Scientist: The target is disease resistance protein RPM1 from Vigna, possibly just one domain of it. Its site combines a short helix, neighboring strands and loops, and the binder is an 89-residue minibinder.

Target sequence: MDSLKGALGGNPCLRSLWIGKMDAECFPNEGLLPLSLTSLAISHCRNLKELDYKGLHQLSSLKTLSLCLCSNLQCLPEEGLPKSVSYLEIGECPLLKERCQKEGGKDWKKIAHIVTVKIW

Starting design: DFFFFLEYDNNLIFFHEEDDKKFVFHFKKDKKTGKWKLISGYFNGKKVKEAKLYSKDGKFIIKFTFDNKPYVFEYYKGKYSFNISDIEN

Predicted complex (target, then binder):
């Protein structure tokens, strides 16, 4: 995480971040990600249990969110995702996949408005 | 293990740490040629003088030589592979 914080440090132009094999149980910390960010991909984070709404809600430029191979990611934030998100990919996240099913998924209401949703 | 990839403007930064292998590569796209140029690169703390980045269909391939051995590192859809390559052009 220190290497990531150093690389992010005061970069107001950052557009895309792809992070993998992070040991954190909750991500992102409030204030970690710059407001310019348009794309966030998280993959192979086996310990990740939840997304932190406090770290996401201010990302008004975020268009693309991709979550792949996060086997313990349980649900989307109760408050939902930033309203700017127009592309959501959920791949090989079995717990989250179940919650986001159109028929009966408890988190479906959180993503029903998103233009493009790919779940696999 | 831990990796991240940052993109801003025409810059790409790759960080990868796996067991006792660590690299950090910074590439910048030359707007005139469309090719990625190595700005700085380190493998296990030692400077890498030459490396190439290729991108195709959402896949990133980094090729470099360290200690006279060729390496290939690939990223695709959250997956990666790292090999000592004996395959030349």
């Amino acid at each position: 995480m220190d290497s990531l914080k150093g690389a992010l440090g005061g970069n107001p132009c950052l557009r895309s971040l792809w992070i993998g094999k992070m040991d954190a149980e909750c991500f992102p910390n409030e204030g970690l990600l710059p407001l310019s960010l348009t794309s966030l991909a998280i993959s192979h984070c086996r310990n990740l249990k939840e997304l932190d709404y406090k770290g996401l809600h201010q990302l008004s430029s975020l268009k693309t969110l991709s979550l792949c191979l996060c086997s313990n990611l349980q649900c989307l934030p109760e408050e939902g995702l930033p309203k700017s998100v127009s592309y959501l990919e959920i791949g090989e996240c079995p717990l989250l996949k179940e919650r986001c099913q159109k028929e009966g998924g408890k988190d479906w209401k959180k993503i029903a408005h998103i233009v493009t949703v790919k779940i696999w | 293990d831990f990796f991240f990839f940052l993109e801003y403007d025409n810059n790409l930064i790759f960080f990868h740490e796996e067991d006792d292998k660590k690299f950090v590569f910074h590439f910048k796209k030359d707007k005139k040629t469309g090719k990625w140029k190595l700005i700085s690169g380190y493998f296990n703390g030692k400077k890498v003088k030459e490396a190439k980045l290729y991108s195709k269909d959402g896949k990133f391939i980094i090729k470099f030589t360290f200690d006279n051995k060729p390496y290939v590192f690939e990223y695709y859809k959250g997956k990666y592979s790292f090999n000592i390559s004996d395959i030349e052009n």

How does the binder sit?

Colleague: Its first strand pairs with the target's backbone between R15 and G20, while its side chains reach the target's helix around S3, L4 and A7. All structures and binding effects here are computed estimates, untested by experiment.

Scientist: Each design modifies the incumbent, the best so far. What does F5Y do, in the binder's first strand?

Colleague: It is predicted to impair binding severely. Binder F5 rests against target W18 and shares backbone hydrogen bonding with it. The tyrosine design has no reliable pose, so I can only suggest that the hydroxyl fits poorly. The starting design stays.

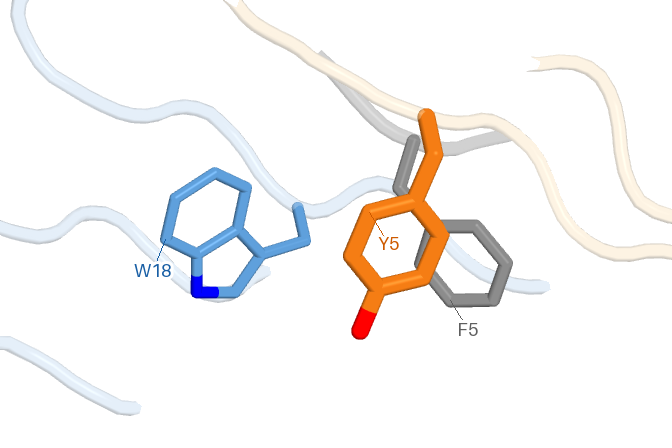
F5Y beside target W18, with the old side chain gray, the new one orange and target residues blue. Each close-up shows one of several predicted models, with close polar atoms joined by dashes; the text follows the consensus of the predictions, so the two can differ.

Scientist: What about F2P, F4M and E7K, along that strand?

Colleague: Predicted binding is far weaker, and the pose is again uncertain. Originally, binder F2 and F4 cover hydrophobic target residues including L4 and I19, and binder E7 hydrogen-bonds to target S16. Proline could disturb the strand, but losing aromatic rings or reversing a charge could also matter.

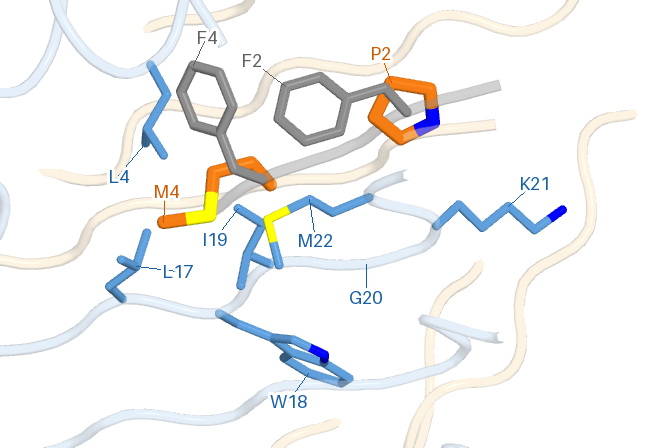
F4M and F2P, laid onto the earlier design's pose, near target L4, I19 and M22.

Scientist: And D1E at the N-terminus, L6H in the first strand and Y80F in the eighth?

Colleague: That design is expected to be a much weaker binder, with no dependable placement. In the incumbent, binder D1 forms a salt bridge with target K21, and binder Y80 hydrogen-bonds to that lysine. Binder L6 meets target A7, L14 and L17, a nonpolar patch that may suit histidine poorly, though the effects cannot be separated.

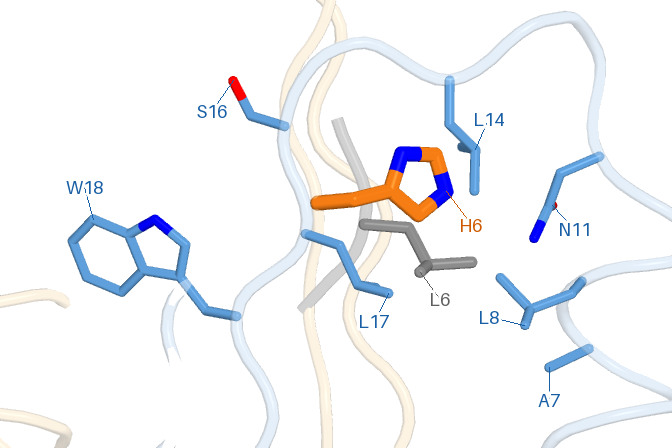
L6H near target A7, L14 and L17.

Scientist: How about Y8F at the first strand's end, D9P in the following loop and S81E in the eighth strand?

Colleague: Together they are predicted to boost binding greatly, giving a new incumbent. Binder F8 keeps tyrosine's contacts with target N11 and L14 and adds C13. Binder D9 only grazes target C13, whereas P9 lies against R15. Binder E81 brushes target W18, where serine has no steady contact. Binder L6 also reaches target L8, K77 hydrogen-bonds to target S16, and Y80 moves from target K21 to S66. A less polar ring and a stiffer loop may improve the fit, but no substitution earns individual credit.

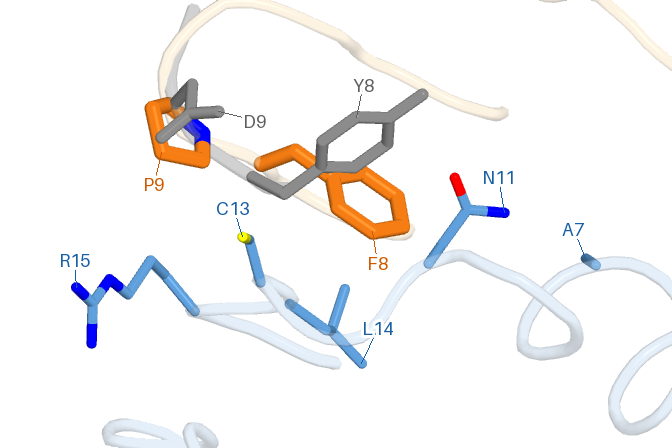
Y8F and D9P near target N11, C13, L14 and R15.

Scientist: What happens with G58D, in a binder loop?

Colleague: It is expected to help, and it carries forward. Neither glycine nor aspartate has a steady target contact there. Elsewhere, binder E18 gains a salt bridge with target K21, so the benefit may be indirect, but the contacts don't show how it arises.

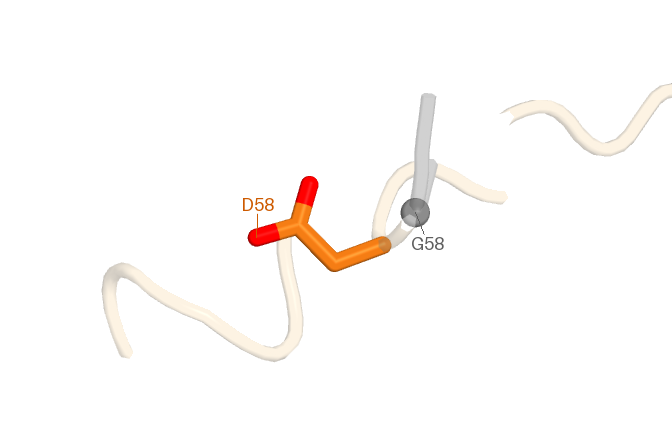
G58D, with no target residue close enough to draw.

Scientist: What about F3Y, in the first strand?

Colleague: Predicted binding is much weaker. Binder F3 lies across target W18, G20 and K21. Tyrosine keeps the backbone hydrogen bond to G20 but loses W18, and binder F2, L6 and F8 shed contacts too. The hydroxyl may shift the ring and unsettle the strand.

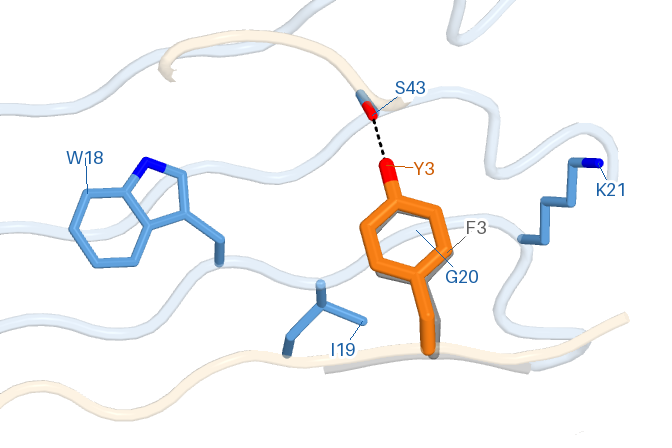
F3Y near target W18, G20 and K21.

Scientist: And N68G, in a binder loop?

Colleague: Predicted binding is essentially unchanged. Neither residue touches the target consistently, and the incumbent stays.

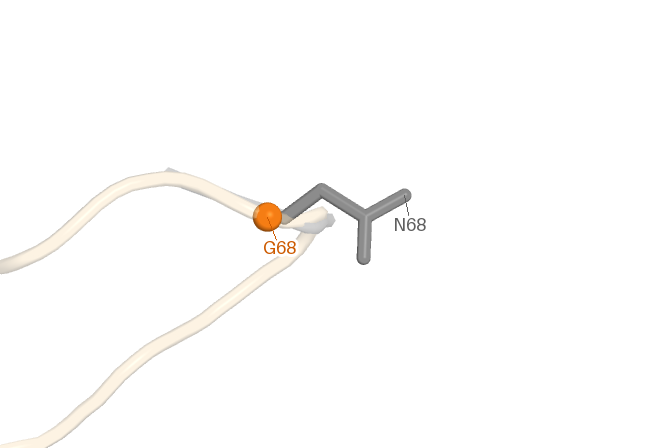
N68G, with no target residue near enough to show.

Scientist: Does removing a charge with D30N, in the third strand, matter?

Colleague: It is expected to make little difference, so it isn't kept. Aspartate and asparagine both lack steady target contacts here.

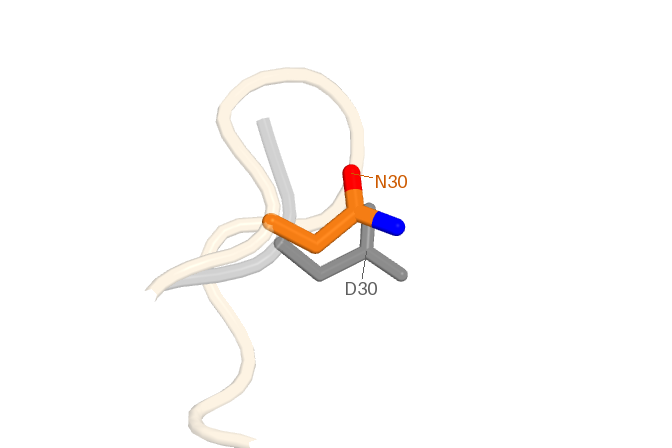
D30N, with no target residue within drawing range.

Scientist: What of F4W and F8L in the first strand, with F15I in the second?

Colleague: They are predicted to diminish binding sharply. Binder W4 loses phenylalanine's contact with target A7, L8 keeps the partners of binder F8, and I15 trades target S3 for a glancing touch on A7. Binder F2 also loses target M1, I19 and M22. Tryptophan may be too bulky beside the helix, though it isn't tested alone.

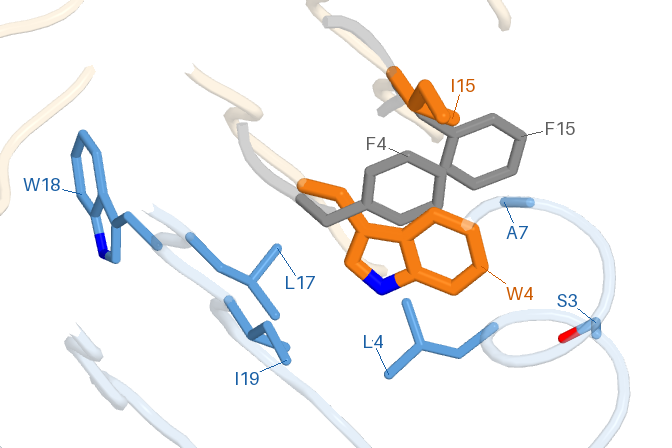
F4W and F15I near target S3, L4, A7 and I19.

Scientist: And E18D, in the binder's second strand?

Colleague: That is expected to hurt considerably. Binder E18 forms a salt bridge with target K21, while aspartate makes no steady contact. The charge is the same, so the shorter side chain probably cannot reach.

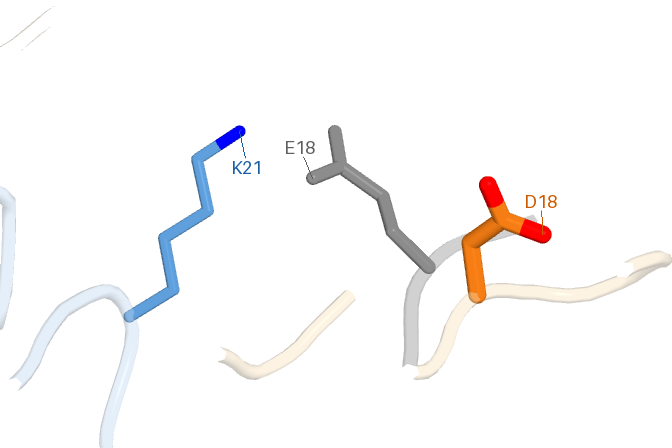
E18D beside target K21.

Scientist: What does F2D do, at the start of the first strand?

Colleague: It is predicted to impair binding badly. Binder F2 nestles against target M1, I19 and M22, whereas aspartate only skims the area. Binder D1 and E18 also lose packing against target K21. A small charged group is presumably a poor match for these greasy side chains.

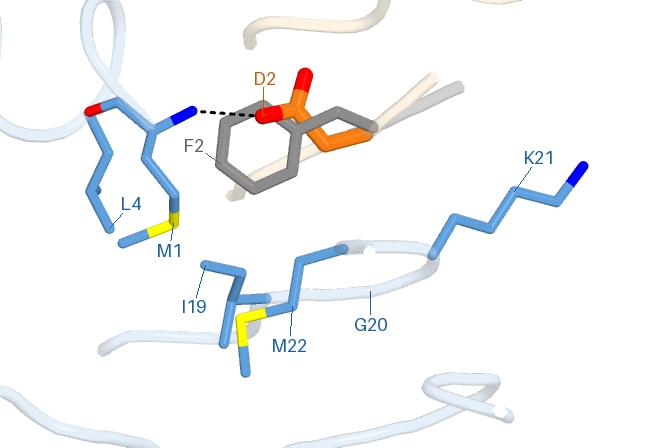
F2D near target M1, I19, K21 and M22.

Scientist: How about F3H, Y76I and Y80K, in strands one, seven and eight?

Colleague: The result is expected to be a weaker binder. Binder H3 holds target G20 but loses W18 and K21, and I76 loses tyrosine's faint touch on target W18. In the incumbent, binder Y80 sits against target S43, S66, C68, E89 and W120, hydrogen-bonding to S66 and E89. Lysine meets target W18 and A41 instead. Either lost network could contribute.

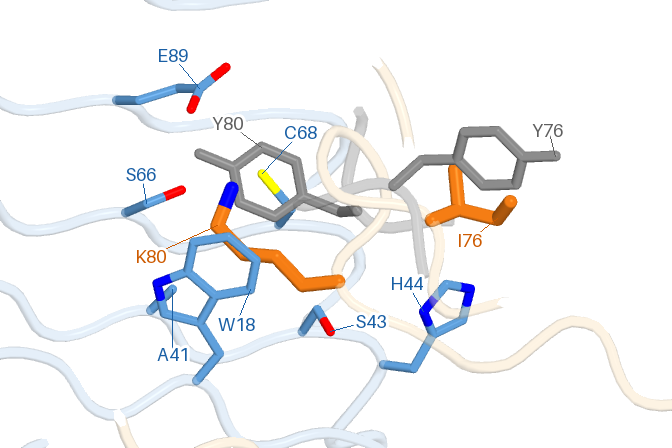
Y80K and Y76I near target W18, A41, S66 and E89.

Scientist: And F3I, F15L and Y76Q, in strands one, two and seven?

Colleague: Predicted binding is substantially weaker. Binder I3 retains target W18 and G20 but loses K21, L15 adds target A7 to S3, and Q76 no longer grazes target W18. Binder F2 slips off target M1 and I19. Isoleucine may not replace a flat ring's reach, but the cause isn't isolated.

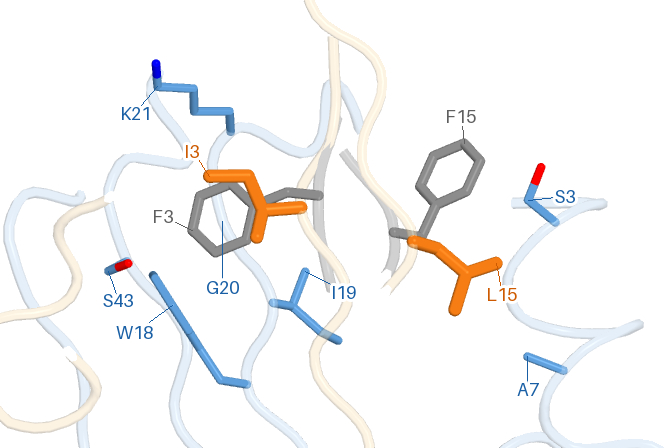
F3I and F15L near target S3, A7, W18 and K21.

Scientist: What about D1Y alone, at the N-terminus?

Colleague: It is predicted to diminish binding greatly. Tyrosine touches target K21 as aspartate does, but binder F3 and E18 lose their packing on that lysine. New contacts with target W18 and W120 don't compensate. Added bulk or lost negative charge may disturb the arrangement around K21.

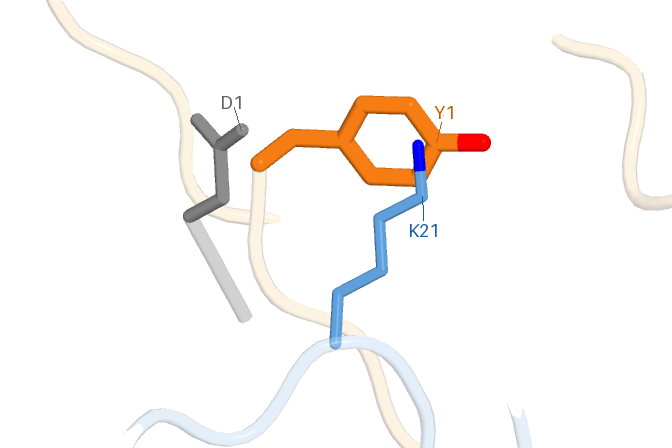
D1Y beside target K21.

Scientist: And F82M, in the eighth strand?

Colleague: That is expected to hurt. Binder F82 lies against target K21, while methionine meets target W18, and the salt bridge from binder E18 disappears. The ring may help hold the lysine in place.

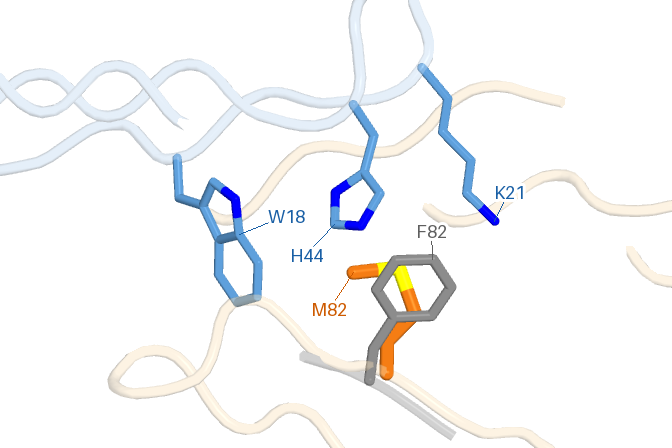
F82M near target W18, K21 and H44.

Scientist: What about F4Y and F5M in the first strand, with Y80L in the eighth?

Colleague: Predicted binding is weaker. Binder Y4 keeps its contacts and adds a hydrogen bond to the backbone of target S3, and M5 retains target W18. Binder L80 keeps target S43 and gains a backbone hydrogen bond to H44, but loses tyrosine's bonds to target S66 and E89. Binder L6 also loses target L8 and L17. Those losses may outweigh the gains.

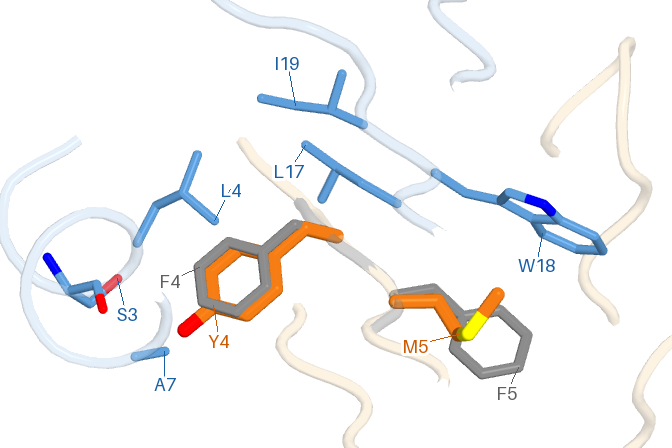
F4Y and F5M near target S3, L4, A7 and W18.

Scientist: And replacing acids with amides, through D1N, E7Q and E18Q?

Colleague: The set is predicted to impair binding heavily. Binder N1 now only brushes target K21, and Q18 loses the salt bridge to it. Binder Q7 preserves strand pairing but loses the side-chain hydrogen bond to target S16, as does binder K77. The charges probably matter, though their separate roles are unresolved.

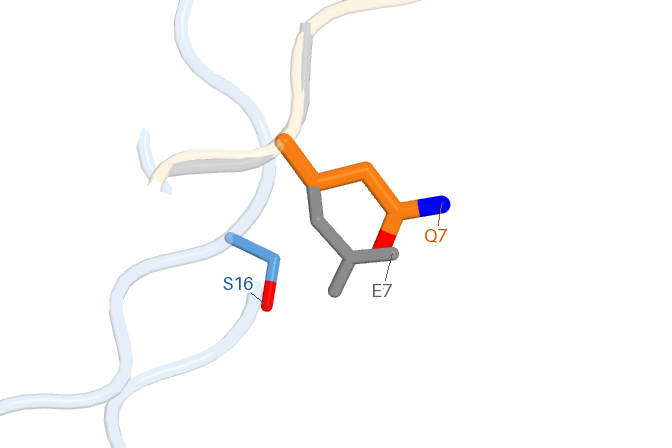
E7Q beside target S16.

Scientist: What happens with D1W, E18W and F82T, at the N-terminus and in strands two and eight?

Colleague: That design is expected to be a far weaker binder. All the original residues meet target K21. Now the binder's W1 just grazes it, its W18 has no steady contact, and its T82 meets the target's W18 instead. Stripping the lysine of acidic and aromatic partners is a plausible explanation.

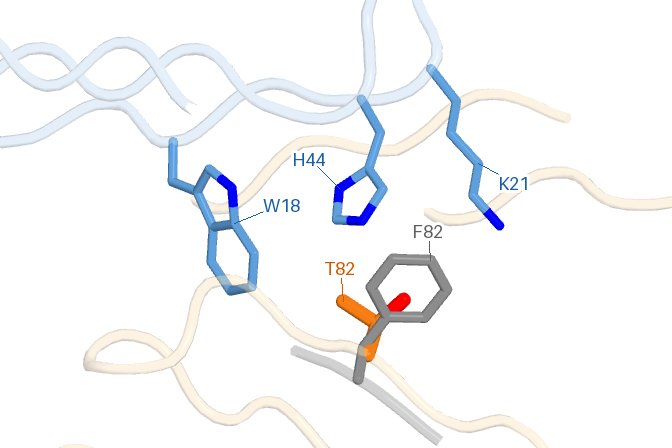
F82T near target W18, K21 and H44.

Scientist: Which design comes out best overall?

Colleague: The one carrying Y8F, D9P, S81E and G58D. Its predicted binding is far stronger than the starting design's, and its interface is modeled with confidence.

Final sequence: DFFFFLEFPNNLIFFHEEDDKKFVFHFKKDKKTGKWKLISGYFNGKKVKEAKLYSKDDKFIIKFTFDNKPYVFEYYKGKYEFNISDIEN

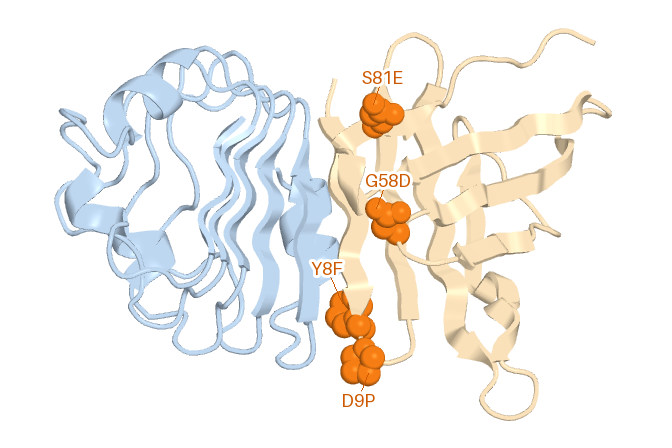
The final complex, with the target pale blue, the binder pale orange and side chains differing from the start as orange spheres.

Scientist: So what does this target want from a binder?

Colleague: The predictions favor a strand paired with the target between R15 and G20, carrying hydrophobic side chains. Binder F2 covers target M1, I19 and M22, F3 and F5 meet target W18, and F4 and L6 face the helix. Binder F8 and P9, favored as part of a group, extend the contact to target C13 and R15.

They also favor surrounding target K21 with binder D1, the long acidic E18 and the aromatic F82. Binder E7 and Y80 supply hydrogen bonds to target S16 and to S66 and E89 respectively, though neither is tested alone. They disfavor tyrosine at binder positions 1, 3 and 5, aspartate at 2 and 18, and methionine at 82.